Target, a DUF4358 domain-containing protein: MAACTQQAEIKPAQAVYDTLLEKLPFEELTLLDTAQTALLLELDEGMLGDTAAGLDASRYTPEAVIVINTKNQADLDAITQALKAYKGRLLEEYRGYRPDEMFKIEDAKVFTKGFQAVFVISKDASLAEQALKDIQK

Starting minibinder: MTPKQKELLRGFIIMSNTFLRKIQKHADKLENEGDKMSDKEIKLNMKLVIFYIEQHATFPEHQTKKFFNQ

Folding the sequences together gives this model.
């Protein structure tokens, strides 16, 4: 273990994504590449670094896992705001469509550590938060 | 139709109309505000129109599978 490594290492987005899918019950997610993830969030693609994202394939649930690495705090702040805006759009969309799924969106939070943002919409937000904390140890 | 099929059809219609509204929103923004937009903003909104068309084309395949597997 290097004595000068006081800096936090950001885990690869795909590794975080894969572990979340191992720990949480999702059915089928459609993967998005970085360009598609940026469009989903209505952001410039250059703001996103290493990215791993999936949305429920049928859209019967709003379930999703989005992990975005970025290069600086300003981009992280913009990505966080975009994820919150996306959450807001889902709340508007699912209220009339699947009211019994709304709690999943309402309970979801944007988590950040270092220059990584994670947004998980799942059946159990407490389990998702704990899973993410375990990954980030 | 069975009650499950009726619910799936209702969901399909609502979600299809949601994507159509997203497509229309960005097309309208280009039409109504395009003269005031930067080239970057125009490109983003054109890409969003295309993106939502693609999403609209993709989700029905998955939902149709659910409908006919009832």
């Amino acid at each position: 273990m290097a004595a000068c490594t006081q800096q936090a290492e950001i885990k690869p987005a795909q590794a975080v994504y894969d572990t979340l899918l191992e720990k949480l019950p999702f059915e089928e997610l459609t993967l998005l590449d970085t360009a598609q993830t940026a469009l989903l969030l209505e952001l410039d693609e250059g703001m996103l670094g290493d990215t791993a994202a999936g949305l429920d394939a049928s859209r019967y649930t709003p379930e999703a896992v989005i992990v975005i690495n970025t290069k600086n705090q300003a981009d992280l702040d913009a990505i966080t705001q975009a994820l919150k805006a996306y959450k807001g759009r889902l709340l508007e969309e699912y209220r009339g469509y699947r009211p019994d799924e709304m709690f999943k969106i309402e309970d979801a939070k944007v988590f950040t550590k270092g220059f990584q943002a994670v947004f998980v919409i799942s059946k159990d937000a407490s389990l998702a938060e704990q899973a993410l904390k375990d990954i980030q140890k | 139709m069975t009650p499950k099929q009726k619910e799936l059809l209702r969901g399909f219609i609502i979600m299809s109309n949601t994507f159509l509204r997203k497509i229309q929103k960005h097309a309208d923004k280009l039409e109504n505000e395009g003269d005031k937009m930067s080239d970057k903003e125009i490109k983003l909104n054109m890409k969003l129109v295309i993106f939502y068309i693609e999403q609209h084309a993709t989700f029905p395949e998955h939902q149709t599978k659910k409908f006919f597997n009832q």

All structures and binding outcomes described here were computed rather than measured.

## Design 1: L44S

Predicted affinity fell sharply with L44S. In the starting design, which served as the first baseline, L44 on binder helix 2 lightly touched target L39, E42 and L43. With serine, the binder could not be placed reliably on the target, suggesting that even this marginal contact needed a sizeable nonpolar side chain. The mutation was discarded.

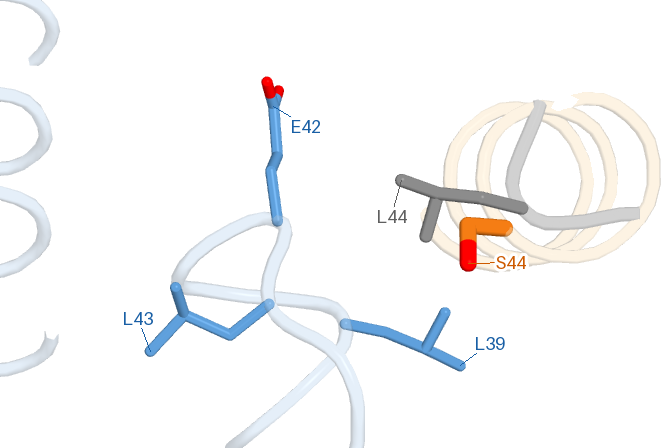
L44S laid onto the baseline pose, with the old side chain in gray, the new one in orange, and target L39, E42 and L43 in blue. Throughout, dashed lines are the polar contacts of just the one model drawn; the discussion ignores those that don't recur across predictions.

## Design 2: K47R

K47R left predicted affinity essentially unchanged and was not kept. The lysine on binder helix 2 had grazed target L39, whereas arginine packed against it while preserving the positive charge. Elsewhere, binder K66 lost its contact with target S58, so the two small changes may have offset each other.

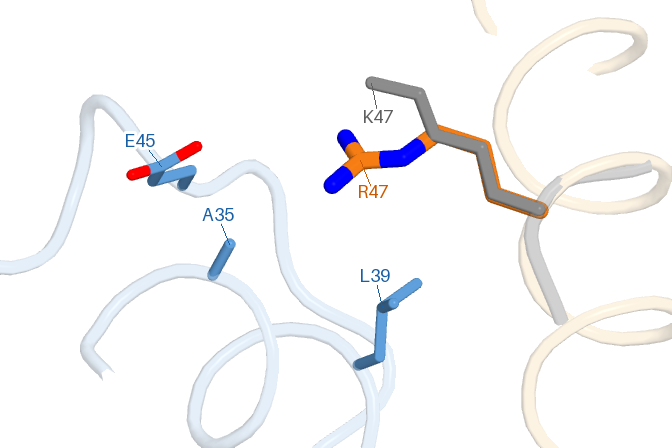
K47R beside target A35, L39 and E45.

## Design 3: L44F

L44F increased predicted affinity and became the baseline. Where leucine had only brushed the target, phenylalanine packed against target loop residues E42 and L43. The larger side chain probably bridged a gap, burying nonpolar surface against the target leucine and the aliphatic part of the glutamate.

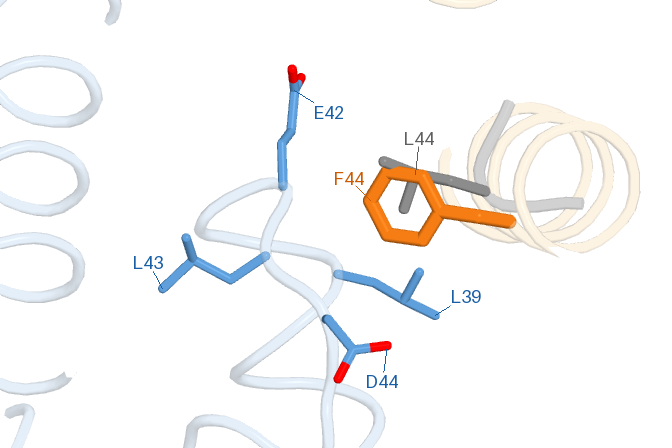
L44F with target L39, E42, L43 and D44.

## Design 4: M15Q

The M15Q design ranked far lower than the baseline and was dropped. M15 on binder helix 1 had packed against target R59, Y94 and Y97, but glutamine made only glancing contact with them. Binder F59 gained packing on target R59, while binder Q63 lost it on target S58. Glutamine is close to methionine in length, so its polar amide was likely a poor match for this partly aromatic site.

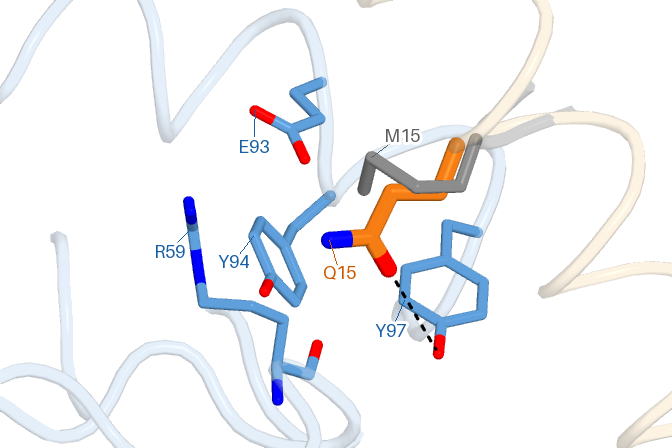
M15Q among target R59, E93, Y94 and Y97.

## Design 5: K66V

K66V was expected to reduce affinity and was not adopted. K66 on binder helix 2 had lain against target S58 and Y60, whereas valine made no lasting contact. The short, branched side chain apparently could not reach this loop, and new packing between binder F59 and target R59 did not compensate.

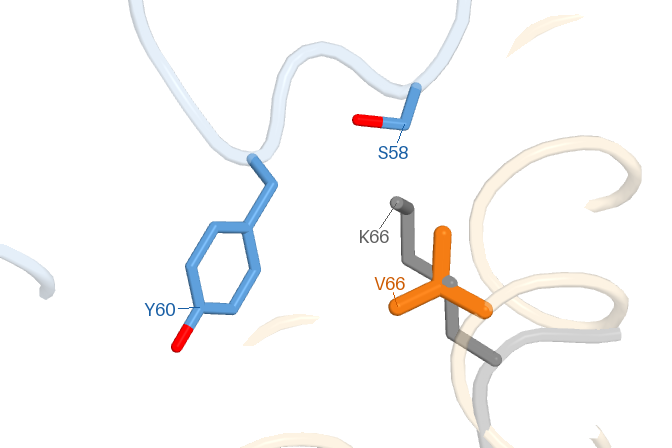
K66V near target S58 and Y60.

## Design 6: F51N

With F51N, predicted affinity decreased steeply, and the baseline stood. F51 on binder helix 2 had packed against Q36, L39 and L40 of a target helix. The asparagine variant yielded no dependable binding pose, consistent with the ring acting as a hydrophobic anchor that a small polar group could not replace.

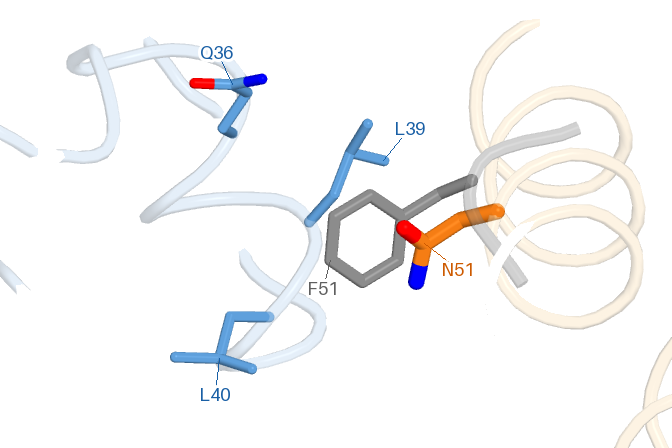
F51N with target Q36, L39 and L40.

## Design 7: E7Y

E7Y ranked about level with the baseline and was not carried forward. The glutamate on binder helix 1 had no persistent partner on the target, and tyrosine added packing against target R98. That gain may have been cancelled elsewhere: binder R10 lost its hydrogen bond to the backbone of target G96, and binder K47 lost its packing on target L39.

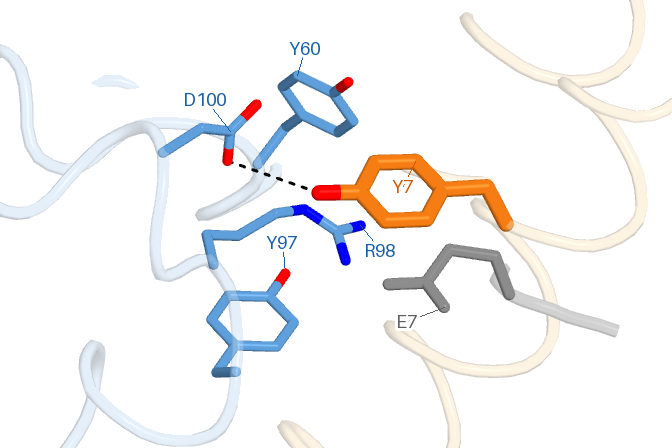
E7Y near target Y60, Y97, R98 and D100.

## Design 8: G11L

Predicted affinity rose sharply with G11L, making G11L/L44F the baseline. Glycine on binder helix 1 had scarcely reached target Y97, whereas leucine packed against target Y60, Y97 and R98. It probably filled an empty space between these side chains, and may also have steadied the helix, as leucine favors helical structure more than glycine does. Binder K66 gained a salt bridge with target D56, while binder R10 lost its hydrogen bond to target G96.

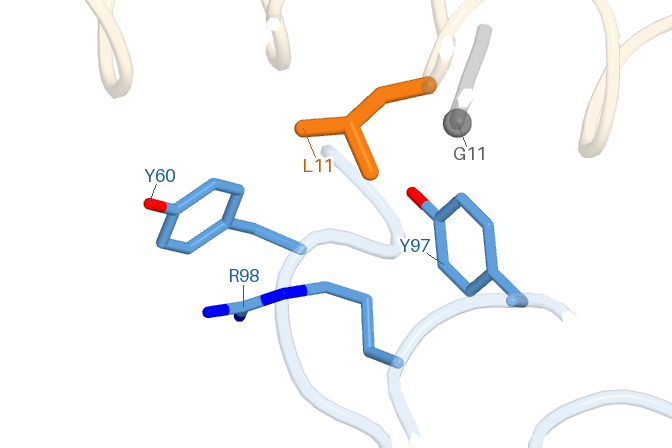
G11L among target Y60, Y97 and R98.

## Design 9: F19Y

F19Y made no appreciable difference to predicted affinity and was set aside. F19 on binder helix 1 had packed against target R59, which tyrosine only skimmed. Binder L8 and Q63 gained contact with target Y60 as binder F67 lost it, and the salt bridge from binder K66 to target D56 disappeared. Close packing at position 19 thus appeared dispensable.

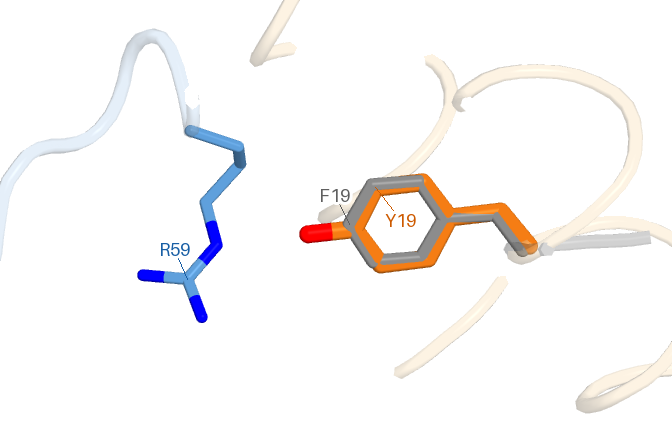
F19Y beside target R59.

## Design 10: L9A

L9A underperformed the baseline in silico, so leucine was retained. Neither residue at this binder helix 1 position made sustained contact with the target. Elsewhere, binder L8, M15 and Q63 gained contacts, while F19, K66 and F67 lost some. These scattered changes did not clearly explain the result, although leucine may have supported the binder's own fold.

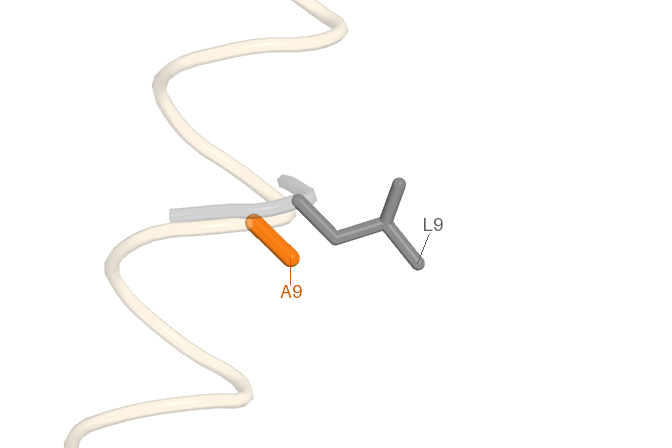
L9A, with no target residue near enough to be shown.

## Design 11: F44N

F44N caused a large decrease in predicted affinity and was rejected. Phenylalanine's packing on target E42 and L43 gave way to a hydrogen bond from asparagine to target E45. Binder H26 and L48 also lost their contacts with target E42, while binder K47, F51 and Q55 picked up target D33, L32 and T30, respectively. As with serine, a small polar residue seemed unable to stand in for nonpolar bulk.

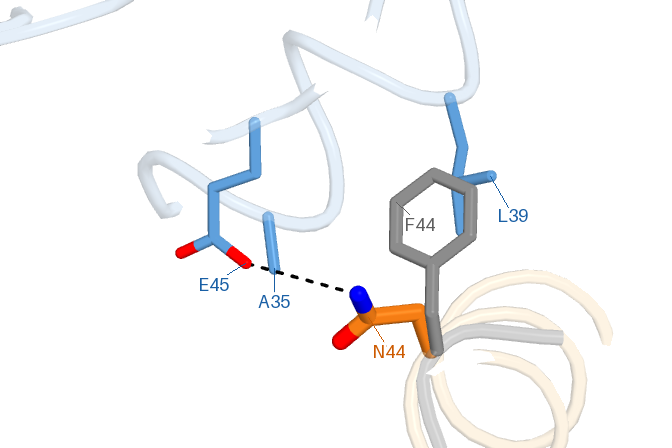
F44N with target A35, L39 and E45, the baseline binder laid onto the new pose.

## Design 12: Q70S

Predicted affinity held steady with Q70S, and the baseline was unchanged. Neither glutamine nor serine engaged the target consistently from this loop position at the binder's C-terminus, which plausibly accounted for the neutral result.

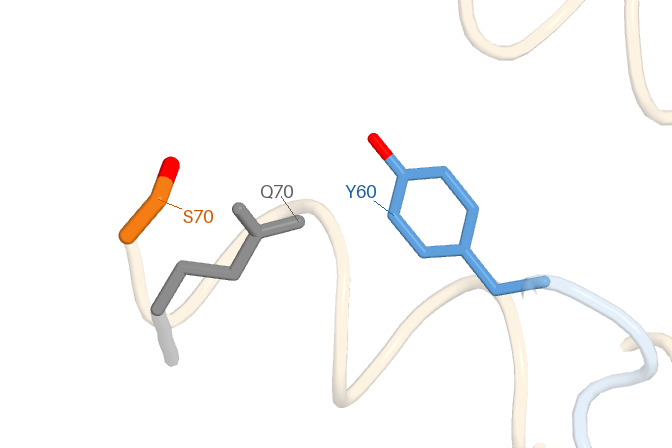
Q70S with target Y60.

## Design 13: F44M

The F44M design performed on a par with the baseline in silico, and phenylalanine stayed. Methionine packed against target L43 and D44 instead of E42 and L43, and binder K66 lost contact with target S58. An aromatic ring therefore seemed unnecessary here, provided that the side chain was nonpolar and long enough to pack against target L43.

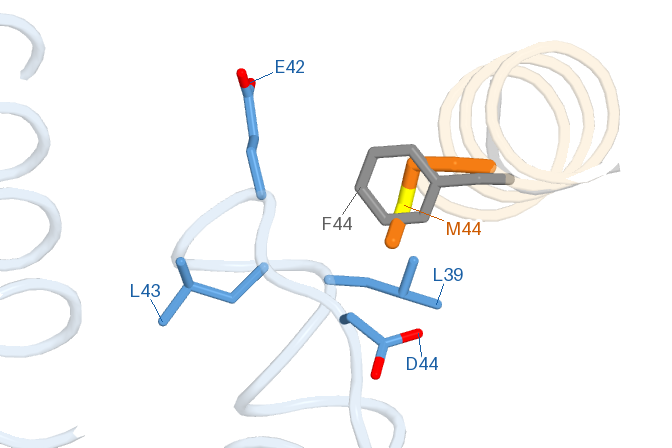
F44M beside target L39, E42, L43 and D44.

## Design 14: F19W

F19W was expected to reduce affinity greatly and was discarded. Unlike phenylalanine, tryptophan hardly touched target R59, and binder F67 lost its packing on target Y60. Both changes had also accompanied the neutral F19Y, so the contacts did not explain the penalty. The bulkier double ring may have been difficult to accommodate.

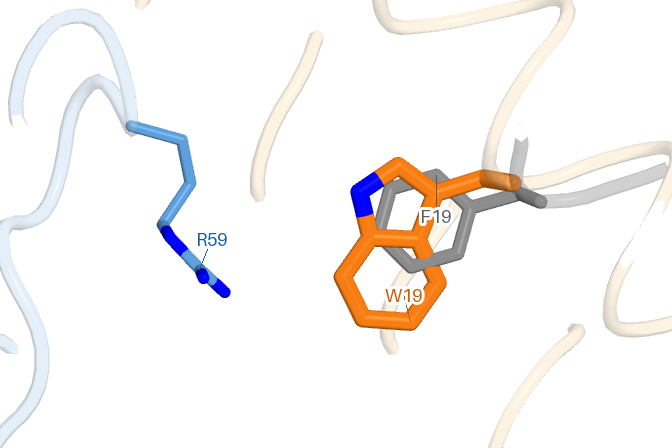
F19W near target R59.

## Design 15: Q63F

Q63F outperformed the baseline in silico and was carried forward with G11L/L44F. Glutamine on binder helix 2 had packed against target S58 and formed a hydrogen bond with target Y97. Phenylalanine kept the S58 contact and added packing on target Y60, which binder L8 now also met. Nonpolar burial around Y60 apparently outweighed the lost hydrogen bond, even though binder K66 also gave up its salt bridges with target E27 and D56 and its contact with S58.

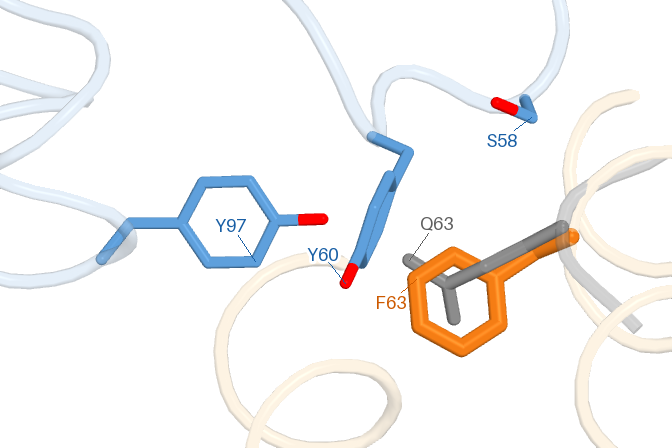
Q63F among target S58, Y60 and Y97.

## Design 16: L48F

The L48F design ranked lower and was not kept. Both residues at this binder helix 2 position packed against target L39 and E42. With phenylalanine, however, target E42 lost its hydrogen bond from binder H26 and its packing with binder F44. The ring may have crowded these neighbors, at a cost not recovered by new packing of binder K47 on target L39 or by the separation of binder K22 from like-charged target R89.

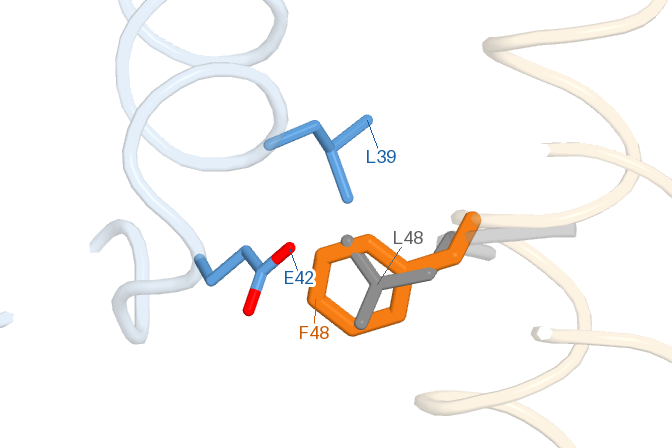
L48F beside target L39 and E42.

## Design 17: M15F

Predicted affinity fell steeply with M15F, and methionine was retained. Phenylalanine preserved the packing on target R59 and Y97 and added Y94, while binder F59 and K66 gained contact with target R59 and S58, respectively. The contacts alone did not account for the decline. Taken with M15Q, the result suggested that the site needed methionine's flexible shape as well as its nonpolar character.

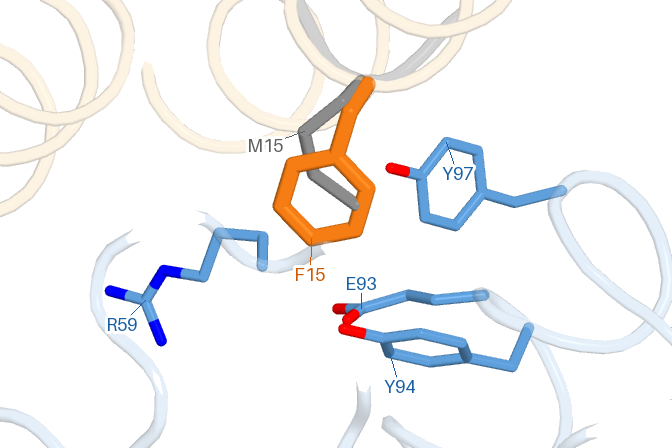
M15F with target R59, E93, Y94 and Y97.

## Design 18: K66I

K66I ranked about the same as the baseline and was not adopted. Isoleucine packed against target Y60 just as lysine had. Reaching this tyrosine, which valine had failed to do, seemed to matter more than carrying a positive charge, although valine had been tested on an earlier baseline.

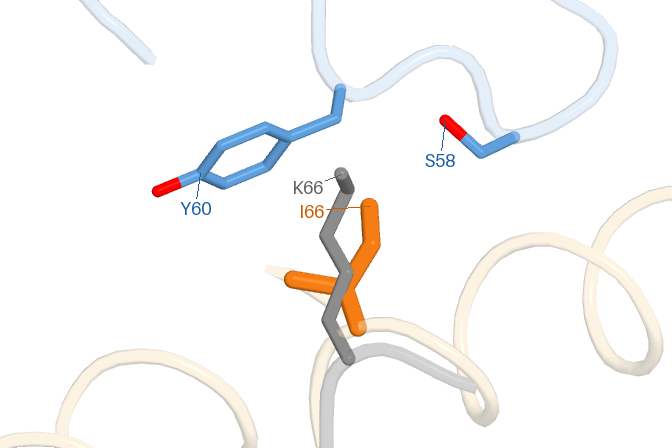
K66I near target S58 and Y60.

## Design 19: L48K

L48K underperformed by a wide margin in silico and was rejected. Leucine's packing against target L39 and E42 vanished, lysine found no stable partner, and the binder shifted on the target. Binder H26 and Y52 both lost their hydrogen bonds to target E42, and binder K22 moved away from target R89. Despite the nearby glutamate, the position appeared to require nonpolar packing rather than a complementary charge.

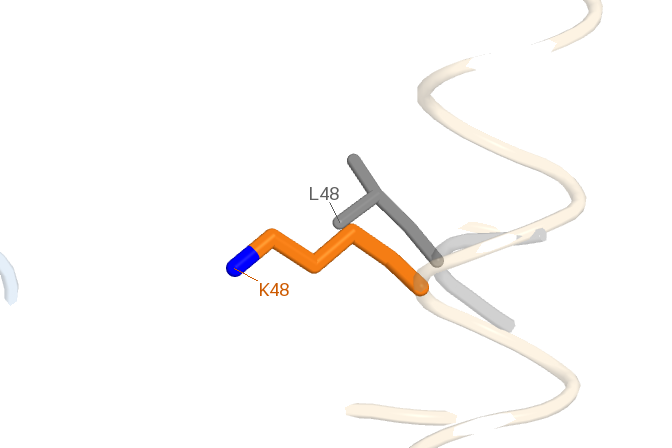
L48K with the baseline binder laid onto the new pose and no target residue near enough to be shown.

## Final design and interface preferences

The best design, G11L/L44F/Q63F, ranked far higher than the starting minibinder, and its interface was predicted with confidence.

Final sequence: MTPKQKELLRLFIIMSNTFLRKIQKHADKLENEGDKMSDKEIKFNMKLVIFYIEQHATFPEHFTKKFFNQ

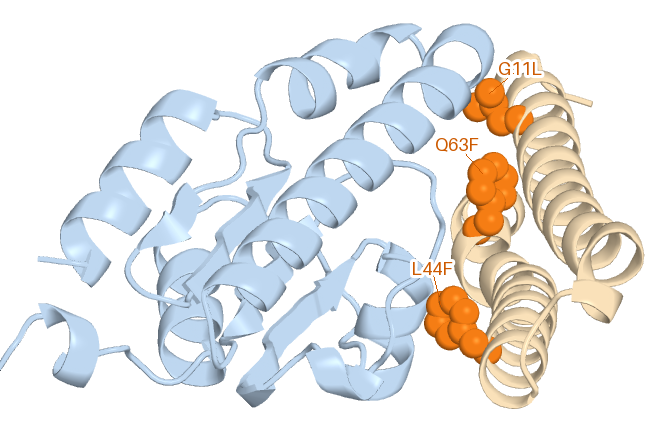
The whole final complex, with the target in pale blue, the binder in pale orange and the G11L/L44F/Q63F side chains as orange spheres.

The predictions favored well-fitted nonpolar side chains on two patches of the target. At the first, formed by target S58, R59, Y60, Y97 and R98, they preferred leucine at binder position 11, flexible methionine at 15, phenylalanine at 63 and a residue at 66 able to reach target Y60. At the second, spanning target Q36 to L43, they preferred phenylalanine or methionine at binder position 44, leucine at 48 and phenylalanine at 51. Polar contacts accompanied this packing in the final model, though their importance was not tested directly: binder H26 and Y52 formed hydrogen bonds with target E42, binder Q55 did so with target R59, and binder K22 made a salt bridge with target E93.

The predictions disfavored polar or charged replacements at binder positions 15, 44, 48 and 51, as well as shortening L9 to alanine or K66 to valine. They also penalized phenylalanine at 15 or 48, where the existing residues already packed, and tryptophan at 19. Overall, they favored adding nonpolar bulk where the binder left room against the target, as at positions 11, 44 and 63, while preserving the side chains that already fitted.